A lone cysteine sits among the hydrophobic side chains of a largely helical site on our target, a tetratricopeptide repeat protein from Streptomyces. The binder is a nanobody. Every structure and outcome here is a model's prediction, untested by experiment.

Target: MALRHRAHYLSEIGDLAGAVEVSEQLLADRLRVLGEDHPQVLTTRHNLANLRGRAGDAAGAAEALERLVPDMERVHGADFICTVLSRRAAVRWREEADGTSQGTE

Starting nanobody: EVQLVESGGGLVQAGESLRLSCAASGSIASIYFMGWYRQPPGKQREGVAAINSDDDTVYAESVKGRFAISKANAKNTVYLQMNSLRPEDTAVYYCKVESSDGEYWGQGTQVTVSS

Co-folded model of the target and the binder:
Amino acid sequence: MALRHRAHYLSEIGDLAGAVEVSEQLLADRLRVLGEDHPQVLTTRHNLANLRGRAGDAAGAAEALERLVPDMERVHGADFICTVLSRRAAVRWREEADGTSQGTE
Amino acid sequence: EVQLVESGGGLVQAGESLRLSCAASGSIASIYFMGWYRQPPGKQREGVAAINSDDDTVYAESVKGRFAISKANAKNTVYLQMNSLRPEDTAVYYCKVESSDGEYWGQGTQVTVSS
Repeated sequence: MALRHRAHYLSEIGDLAGAVEVSEQLLADRLRVLGEDHPQVLTTRHNLANLRGRAGDAAGAAEALERLVPDMERVHGADFICTVLSRRAAVRWREEADGTSQGTE
Repeated sequence: EVQLVESGGGLVQAGESLRLSCAASGSIASIYFMGWYRQPPGKQREGVAAINSDDDTVYAESVKGRFAISKANAKNTVYLQMNSLRPEDTAVYYCKVESSDGEYWGQGTQVTVSS
């Protein structure tokens, strides 16, 4: 079973930690084969960040998406859809992370 | 194998409405979004509207307030309600699915808006 289908299956049955692990392998493989600026790599980074957030790591998800948005802007240019969706996800995970852990600021 | 089938295009007068639909068939892993792009005559393809699994929607500025995107989860289907159509909306409209497998495109449906 291809890694992408295994990650999807694990996510569907609620094994989010497993889905993250498989998605990390998928990202590493795609980085090696396609390079860091390939649109499939950018989409894989987005999906992995969301999985991490769903698995309980809201701060890690936010950090990953905050780094991803400038790369989305550069690569996609005028095609705004991926960039806007990733920016909204970044804001959402940052709010969750700050609402659960950031009371001292 | 993944297939996207668009329908609902046609010829209408300015001010009228059309509803486009796009049904995805086959096995698609991890959908990021489903949405619509359009290619006006002599211009590059441009994004129109998209919706993701969390029901977040995004629209081009030129269509905000006139177009509404929605989905039917049980059928992997996305709809574009296009109201108050203008001649500038004339284009071939393409359905797109962005997924972890890459992107998939429909063959396009023509929308022509006459004044």

Numbering is sequential along each chain, with no antibody scheme. Residues belong to the binder unless marked as the target's. Each candidate mutates the incumbent, the best design so far, and is compared with it.

## Candidate 1

In CDR1, F33 packs against target I81, C82 and L85, while CDR2's Y59 grazes target F80. In CDR3, E98 and the S100 backbone hydrogen-bond to target T43 and R30, respectively. Is F33A+Y59D+E98H+S100A predicted to enhance, preserve or harm affinity?

Result: It harms it greatly, leaving no reliable pose. Removing the F33 ring may empty a hydrophobic contact, though no mutation is isolated.

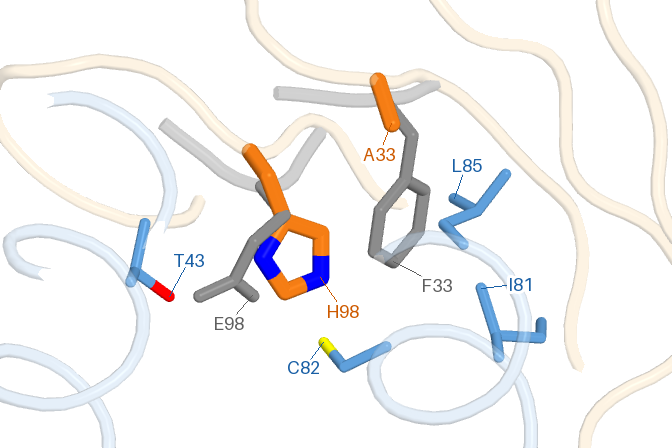
F33A and E98H overlaid on the earlier pose near target T43, I81, C82 and L85, with old side chains gray, new ones orange and target residues blue. Each close-up shows one of several predicted models, with close polar atoms joined by dashes; the description keeps to bonds found in a majority of the models.

## Candidate 2

Y32 (CDR1) packs on target T43, H46, C82 and L85, with hydrogen bonds including target H46 and S86. The backbones of T57 (CDR2) and S100 bond to target R88 and R30, and D101 (CDR3) salt-bridges target R4. Should we expect looser binding after Y32F+T57G+S100N+D101N?

Result: Yes, far looser, with no dependable pose. Losing the tyrosine hydroxyl is one possible cause among several.

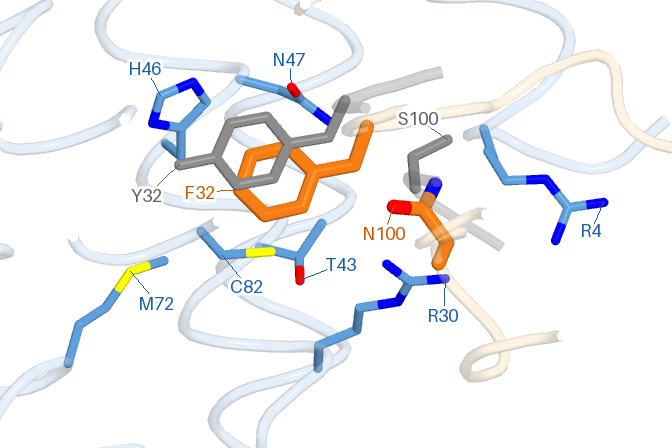
Y32F and S100N near target R4, R30, T43, H46, N47 and C82.

## Candidate 3

Y59 only brushes target F80. We need a predicted binder at least as good as the incumbent: does Y59N clear that bar?

Result: No, it falls far short and cannot be confidently placed. So faint a contact does not explain this; the ring may support the nanobody itself.

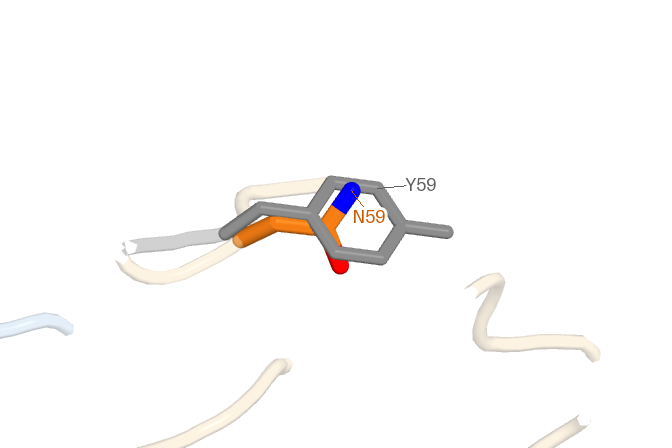
Y59N, with no target residue close enough to draw.

## Candidate 4

V58 in CDR2 rests on target F80, I81 and V84. How would you classify the predicted effect of V58A on affinity: enhancing, neutral or detrimental?

Result: Enhancing, so V58A joins the incumbent. The pose shifts and A58 meets target I81, V84 and L85. Y32 leaves target H46, packs on target N47 and hydrogen-bonds to target R30. The smaller side chain probably lets the nanobody settle better against this hydrophobic helix.

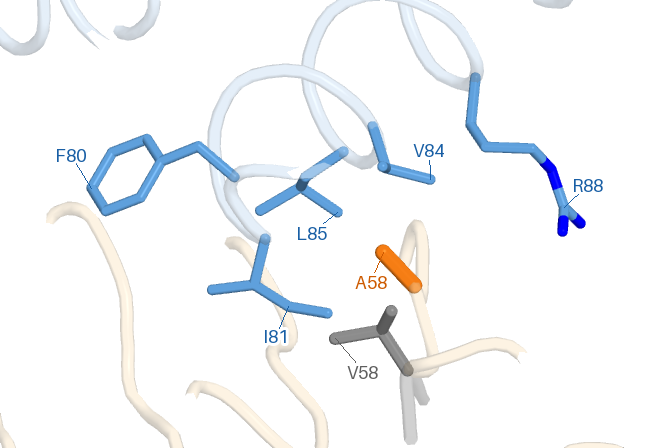
V58A beside target F80, I81, V84, L85 and R88.

## Candidate 5

Y32 now touches target R30, T43 and N47. In CDR2, A50 packs on target I81, D54 salt-bridges target R54 and R92, and T57 skims target L85 and R88. Will modelled binding weaken after Y32E+A50P+D54R+T57L?

Result: Yes, drastically, and no trustworthy pose emerges. Arginine facing arginines could be repulsive, but the other mutations may contribute.

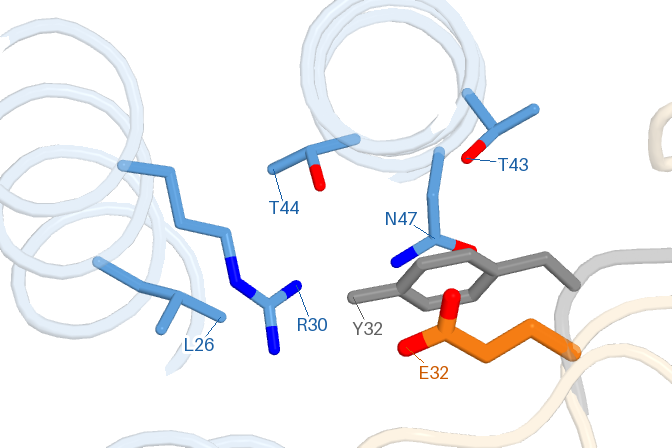
Y32E overlaid on the earlier pose near target L26, R30, T43, T44 and N47.

## Candidate 6

S30 (CDR1) contacts target H8, and F33 covers target T43, H46, C82 and L85. In CDR2, S53 grazes target N47 and R54, while D56 salt-bridges target R92. Is S30G+F33R+S53R+D56Y predicted to at least equal the incumbent?

Result: No, it is far behind, without a credible pose. Added positive charge plausibly suits this arginine-rich surface poorly.

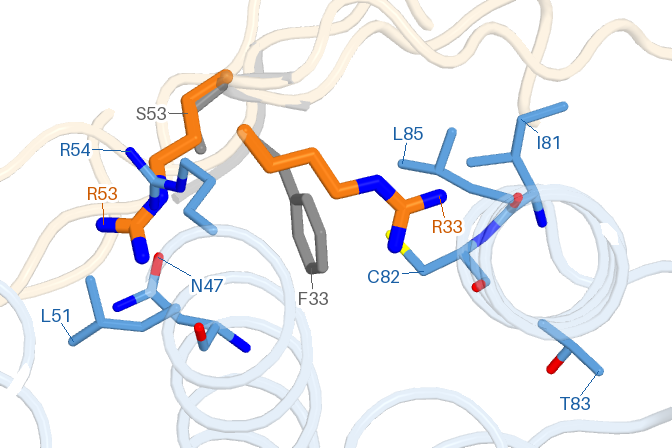
F33R and S53R overlaid on the earlier pose near target N47, R54, I81, C82 and L85.

## Candidate 7

Y32 bonds to target R30, F33 packs around target C82, T57 skims target L85, and D101 pairs with target R4. Enhancing, neutral or detrimental: what is the prediction for Y32D+F33V+T57V+D101N?

Result: Strongly detrimental, with the pose left uncertain. Removing both aromatic rings may sacrifice too much packing, though neither loss is tested alone here.

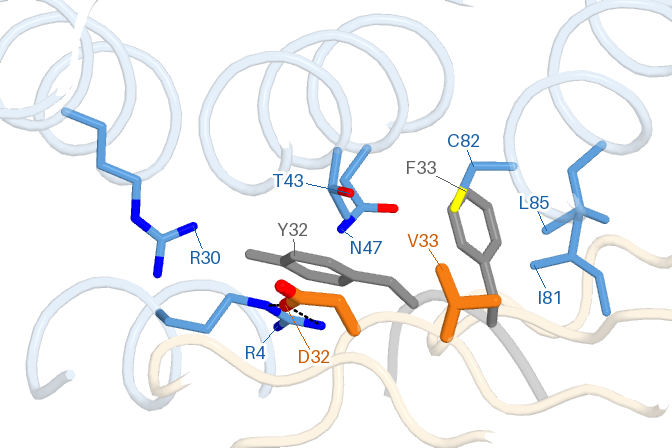
F33V and Y32D near target R30, T43, N47, I81, C82 and L85.

## Candidate 8

Y32 lies against target T43 and N47 and hydrogen-bonds to target R30. Is the target expected to be held less tightly after Y32N?

Result: Yes, much less, and no convincing pose remains. Asparagine can form hydrogen bonds but probably lacks the reach and packing surface needed in this pose.

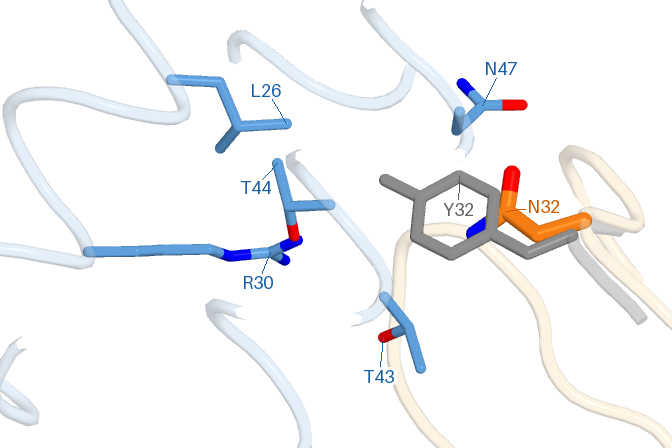
Y32N overlaid on the earlier pose near target L26, R30, T43, T44 and N47.

## Candidate 9

D101 packs against target R4 and forms a salt bridge with it. Does D101Q meet the incumbent's predicted standard?

Result: Yes, it roughly matches it, and the incumbent stays. Q101 still packs on target R4 and hydrogen-bonds to target H5. Elsewhere, T57 gains a backbone bond to target R88 and F33 leaves target H46. The salt bridge appears replaceable.

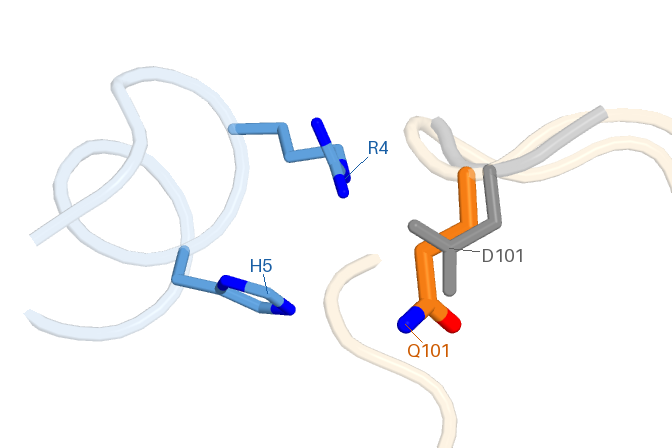
D101Q beside target R4 and H5.

## Candidate 10

F33 sits against target T43, H46, C82 and L85. Would you class F33I as enhancing, neutral or detrimental to computed affinity?

Result: Enhancing, and F33I is carried forward with V58A. I33 keeps target H46, C82 and L85 but releases target T43. A compact, branched hydrophobe may fit better than a ring, although the contacts alone do not explain the gain.

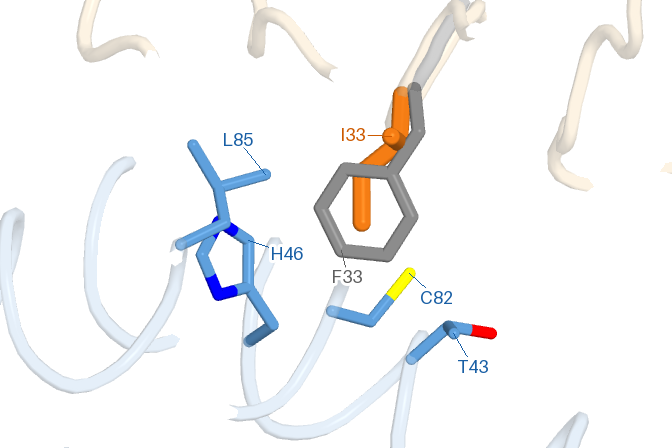
F33I among target T43, H46, C82 and L85.

## Candidate 11

In CDR2, N52 hydrogen-bonds to target H46, S53 brushes target N47 and R54, the T57 backbone bonds to target R88, and A58 meets target I81, V84 and L85. Does predicted binding loosen with N52Y+S53R+T57L+A58I?

Result: Yes, greatly, with no reliable placement. Every replacement is larger, so crowding is a reasonable guess.

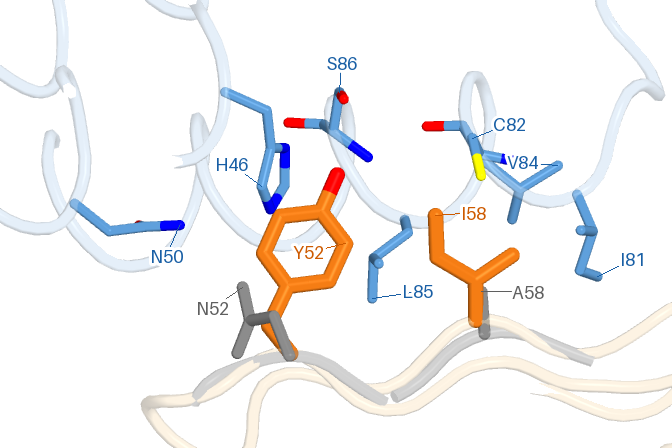
A58I and N52Y overlaid on the earlier pose near target H46, N50, I81, V84 and L85.

## Candidate 12

A58 nestles against target I81, V84 and L85. Is A58V, which restores the starting residue, expected to keep up with the incumbent?

Result: No, it falls far short. V58 touches target V84, L85 and R88 but not target I81, and D54 loses packing on target R92. Even modest extra bulk seems to disturb how CDR2 sits.

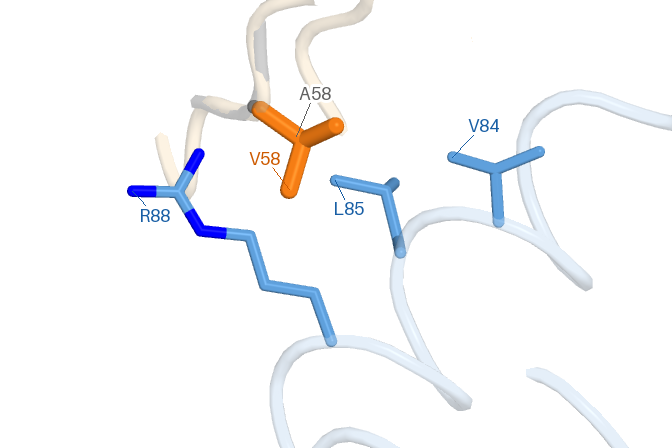
A58V near target V84, L85 and R88, with the old binder overlaid on the new pose.

## Candidate 13

D56 packs on target A89 and R92, forming a salt bridge with the arginine. Is the modelled effect of D56Y enhancing, neutral or detrimental?

Result: Severely detrimental. Y56 retains the packing but cannot form the salt bridge. Nearby D54 also loses its bridge to target R92 and its packing on target N50 and R92. The aspartates probably hold this arginine together.

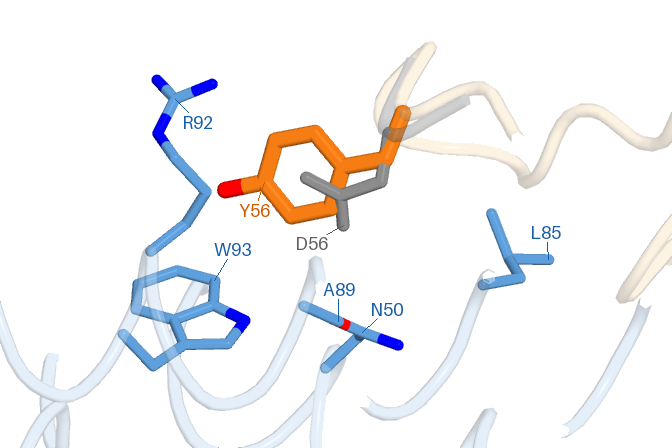
D56Y near target N50, L85, A89, R92 and W93.

## Candidate 14

D101 makes a salt bridge to target R4. Will the target be bound less tightly, by prediction, after D101I?

Result: No, about equally tightly, so the incumbent stands. I101 packs on target R4, while S30 loses contact with target H8. As with glutamine, the charge seems dispensable, perhaps because an exposed salt bridge competes with water.

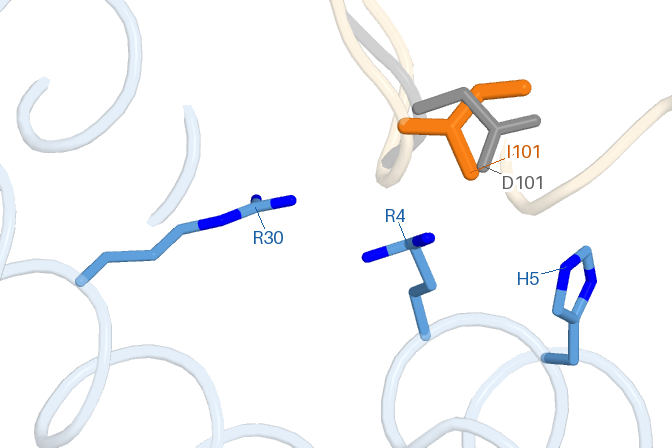
D101I near target R4, H5 and R30.

## Candidate 15

S100 touches target R4, and its backbone hydrogen-bonds to target R30. Does S100R reach the incumbent's predicted level?

Result: No, it misses widely and yields no dependable pose. A long, positive side chain near these arginines probably brings crowding, repulsion or both.

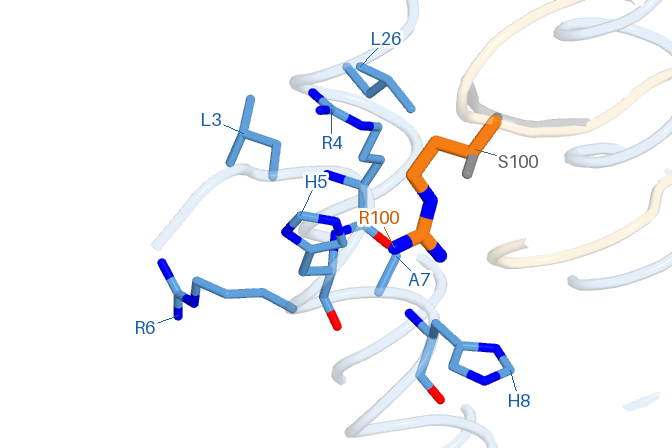
S100R overlaid on the earlier pose near target R4, H5, A7, H8 and L26.

## Candidate 16

Y32 packs on target T43, T44 and N47. I51 (CDR2) only grazes target L85, as Y59 does target I81, and E98 target T43 and C82. How does Y32M+I51H+Y59I+E98I classify for predicted affinity?

Result: Highly detrimental, with no credible pose. Replacing either tyrosine alone with asparagine was also damaging, so both are suspects, without proof.

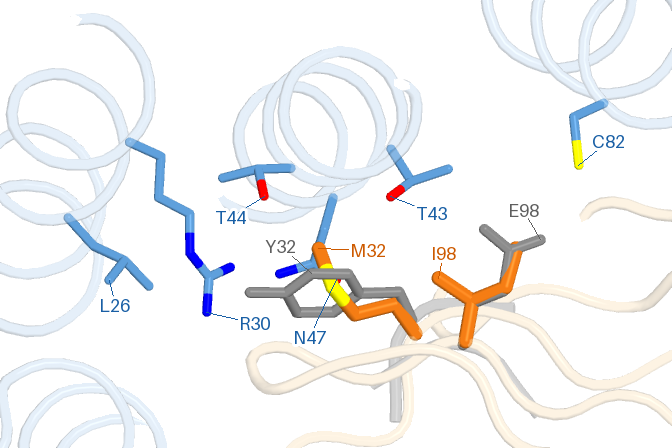
Y32M and E98I overlaid on the earlier pose near target R30, T43, T44, N47 and C82.

## Candidate 17

A58 faces target I81, V84 and L85. Should we expect weaker binding from A58W?

Result: Yes, far weaker, and the nanobody cannot be placed with confidence. Tryptophan is probably too large for a spot where even valine fares poorly.

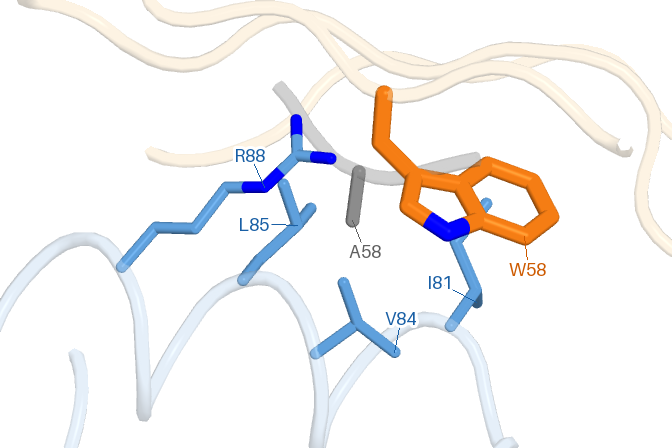
A58W beside target I81, V84, L85 and R88.

## Candidate 18

In CDR1, A29 skims target H5 and S30 packs on target H8. N52 bonds to target H46, while E98 brushes target T43 and C82. Is A29S+S30P+N52D+E98D predicted to clear the incumbent's bar?

Result: Yes, it surpasses it and becomes the incumbent. S29 packs on target H8 and bonds to it through the backbone, while P30 rests on target S11 and E12. D52 hydrogen-bonds to target H46 and N50. D98 packs on target T43, its backbone bonding to target N47.

Elsewhere in CDR1, S27 gains a bond to target H8 and I31 packs on target N47 and L51, while Y32 loses its packing. The loop seems to reseat, perhaps stiffened by proline, but no single mutation can be credited.

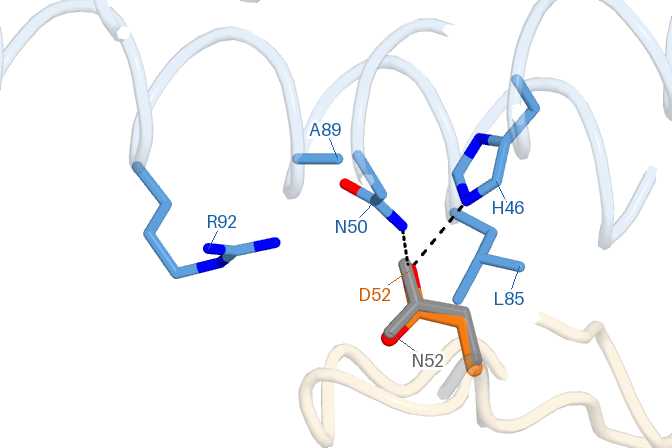
N52D near target H46, N50, L85, A89 and R92.

## Candidate 19

S27 hydrogen-bonds to target H8 and E12, D52 to target H46 and N50, and D101 to target H8. D56 salt-bridges target R92. Is S27L+D52L+D56H+D101K computed to be enhancing, neutral or detrimental?

Result: Sharply detrimental, with no trustworthy pose. Stripping polar partners and negative charge together is a likely cause.

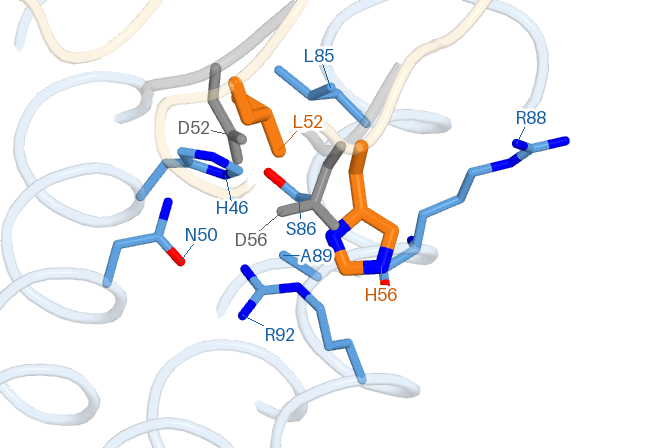
D52L and D56H overlaid on the earlier pose near target H46, N50, L85, R88 and R92.

## What this target wants

The best design is candidate 18, carrying A29S+S30P+F33I+N52D+V58A+E98D. It has a confidently modelled interface and is predicted to bind far better than the starting nanobody.

Final nanobody: EVQLVESGGGLVQAGESLRLSCAASGSISPIYIMGWYRQPPGKQREGVAAIDSDDDTAYAESVKGRFAISKANAKNTVYLQMNSLRPEDTAVYYCKVDSSDGEYWGQGTQVTVSS

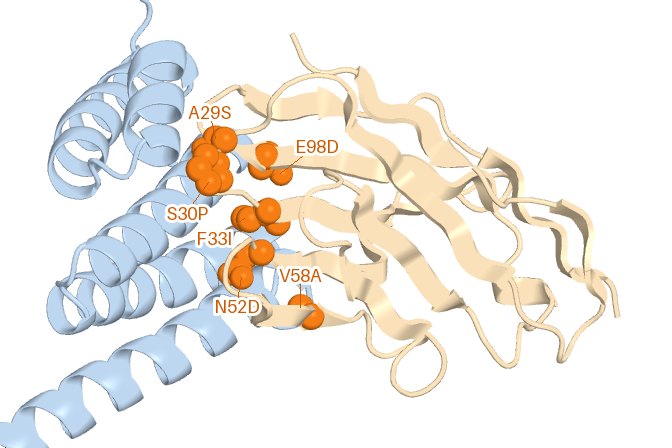
The final complex, target pale blue and binder pale orange, with side chains that differ from the start as orange spheres.

The predictions favor compact hydrophobes against the target's I81, V84 and L85 patch: alanine at binder position 58 and isoleucine at 33, with A50 and framework Y37 alongside. They also favor an acidic CDR2, with D52 bonding to target H46 and N50, D54 pairing with target R54, and D56 with target R92.

In CDR1, the favored arrangement puts serines at 27 and 29 against target H8, P30 on target S11 and E12, and I31 on target N47 and L51, though these were not tested individually. In CDR3, D98 and S100 supply backbone bonds, while position 101 tolerated glutamine or isoleucine in an earlier incumbent.

The predictions argue against bulk at 58, tyrosine at 56 and arginine at 100, and suggest caution with added positive charge generally. They also favor keeping Y32 and Y59, even though neither is a main contact in the final model.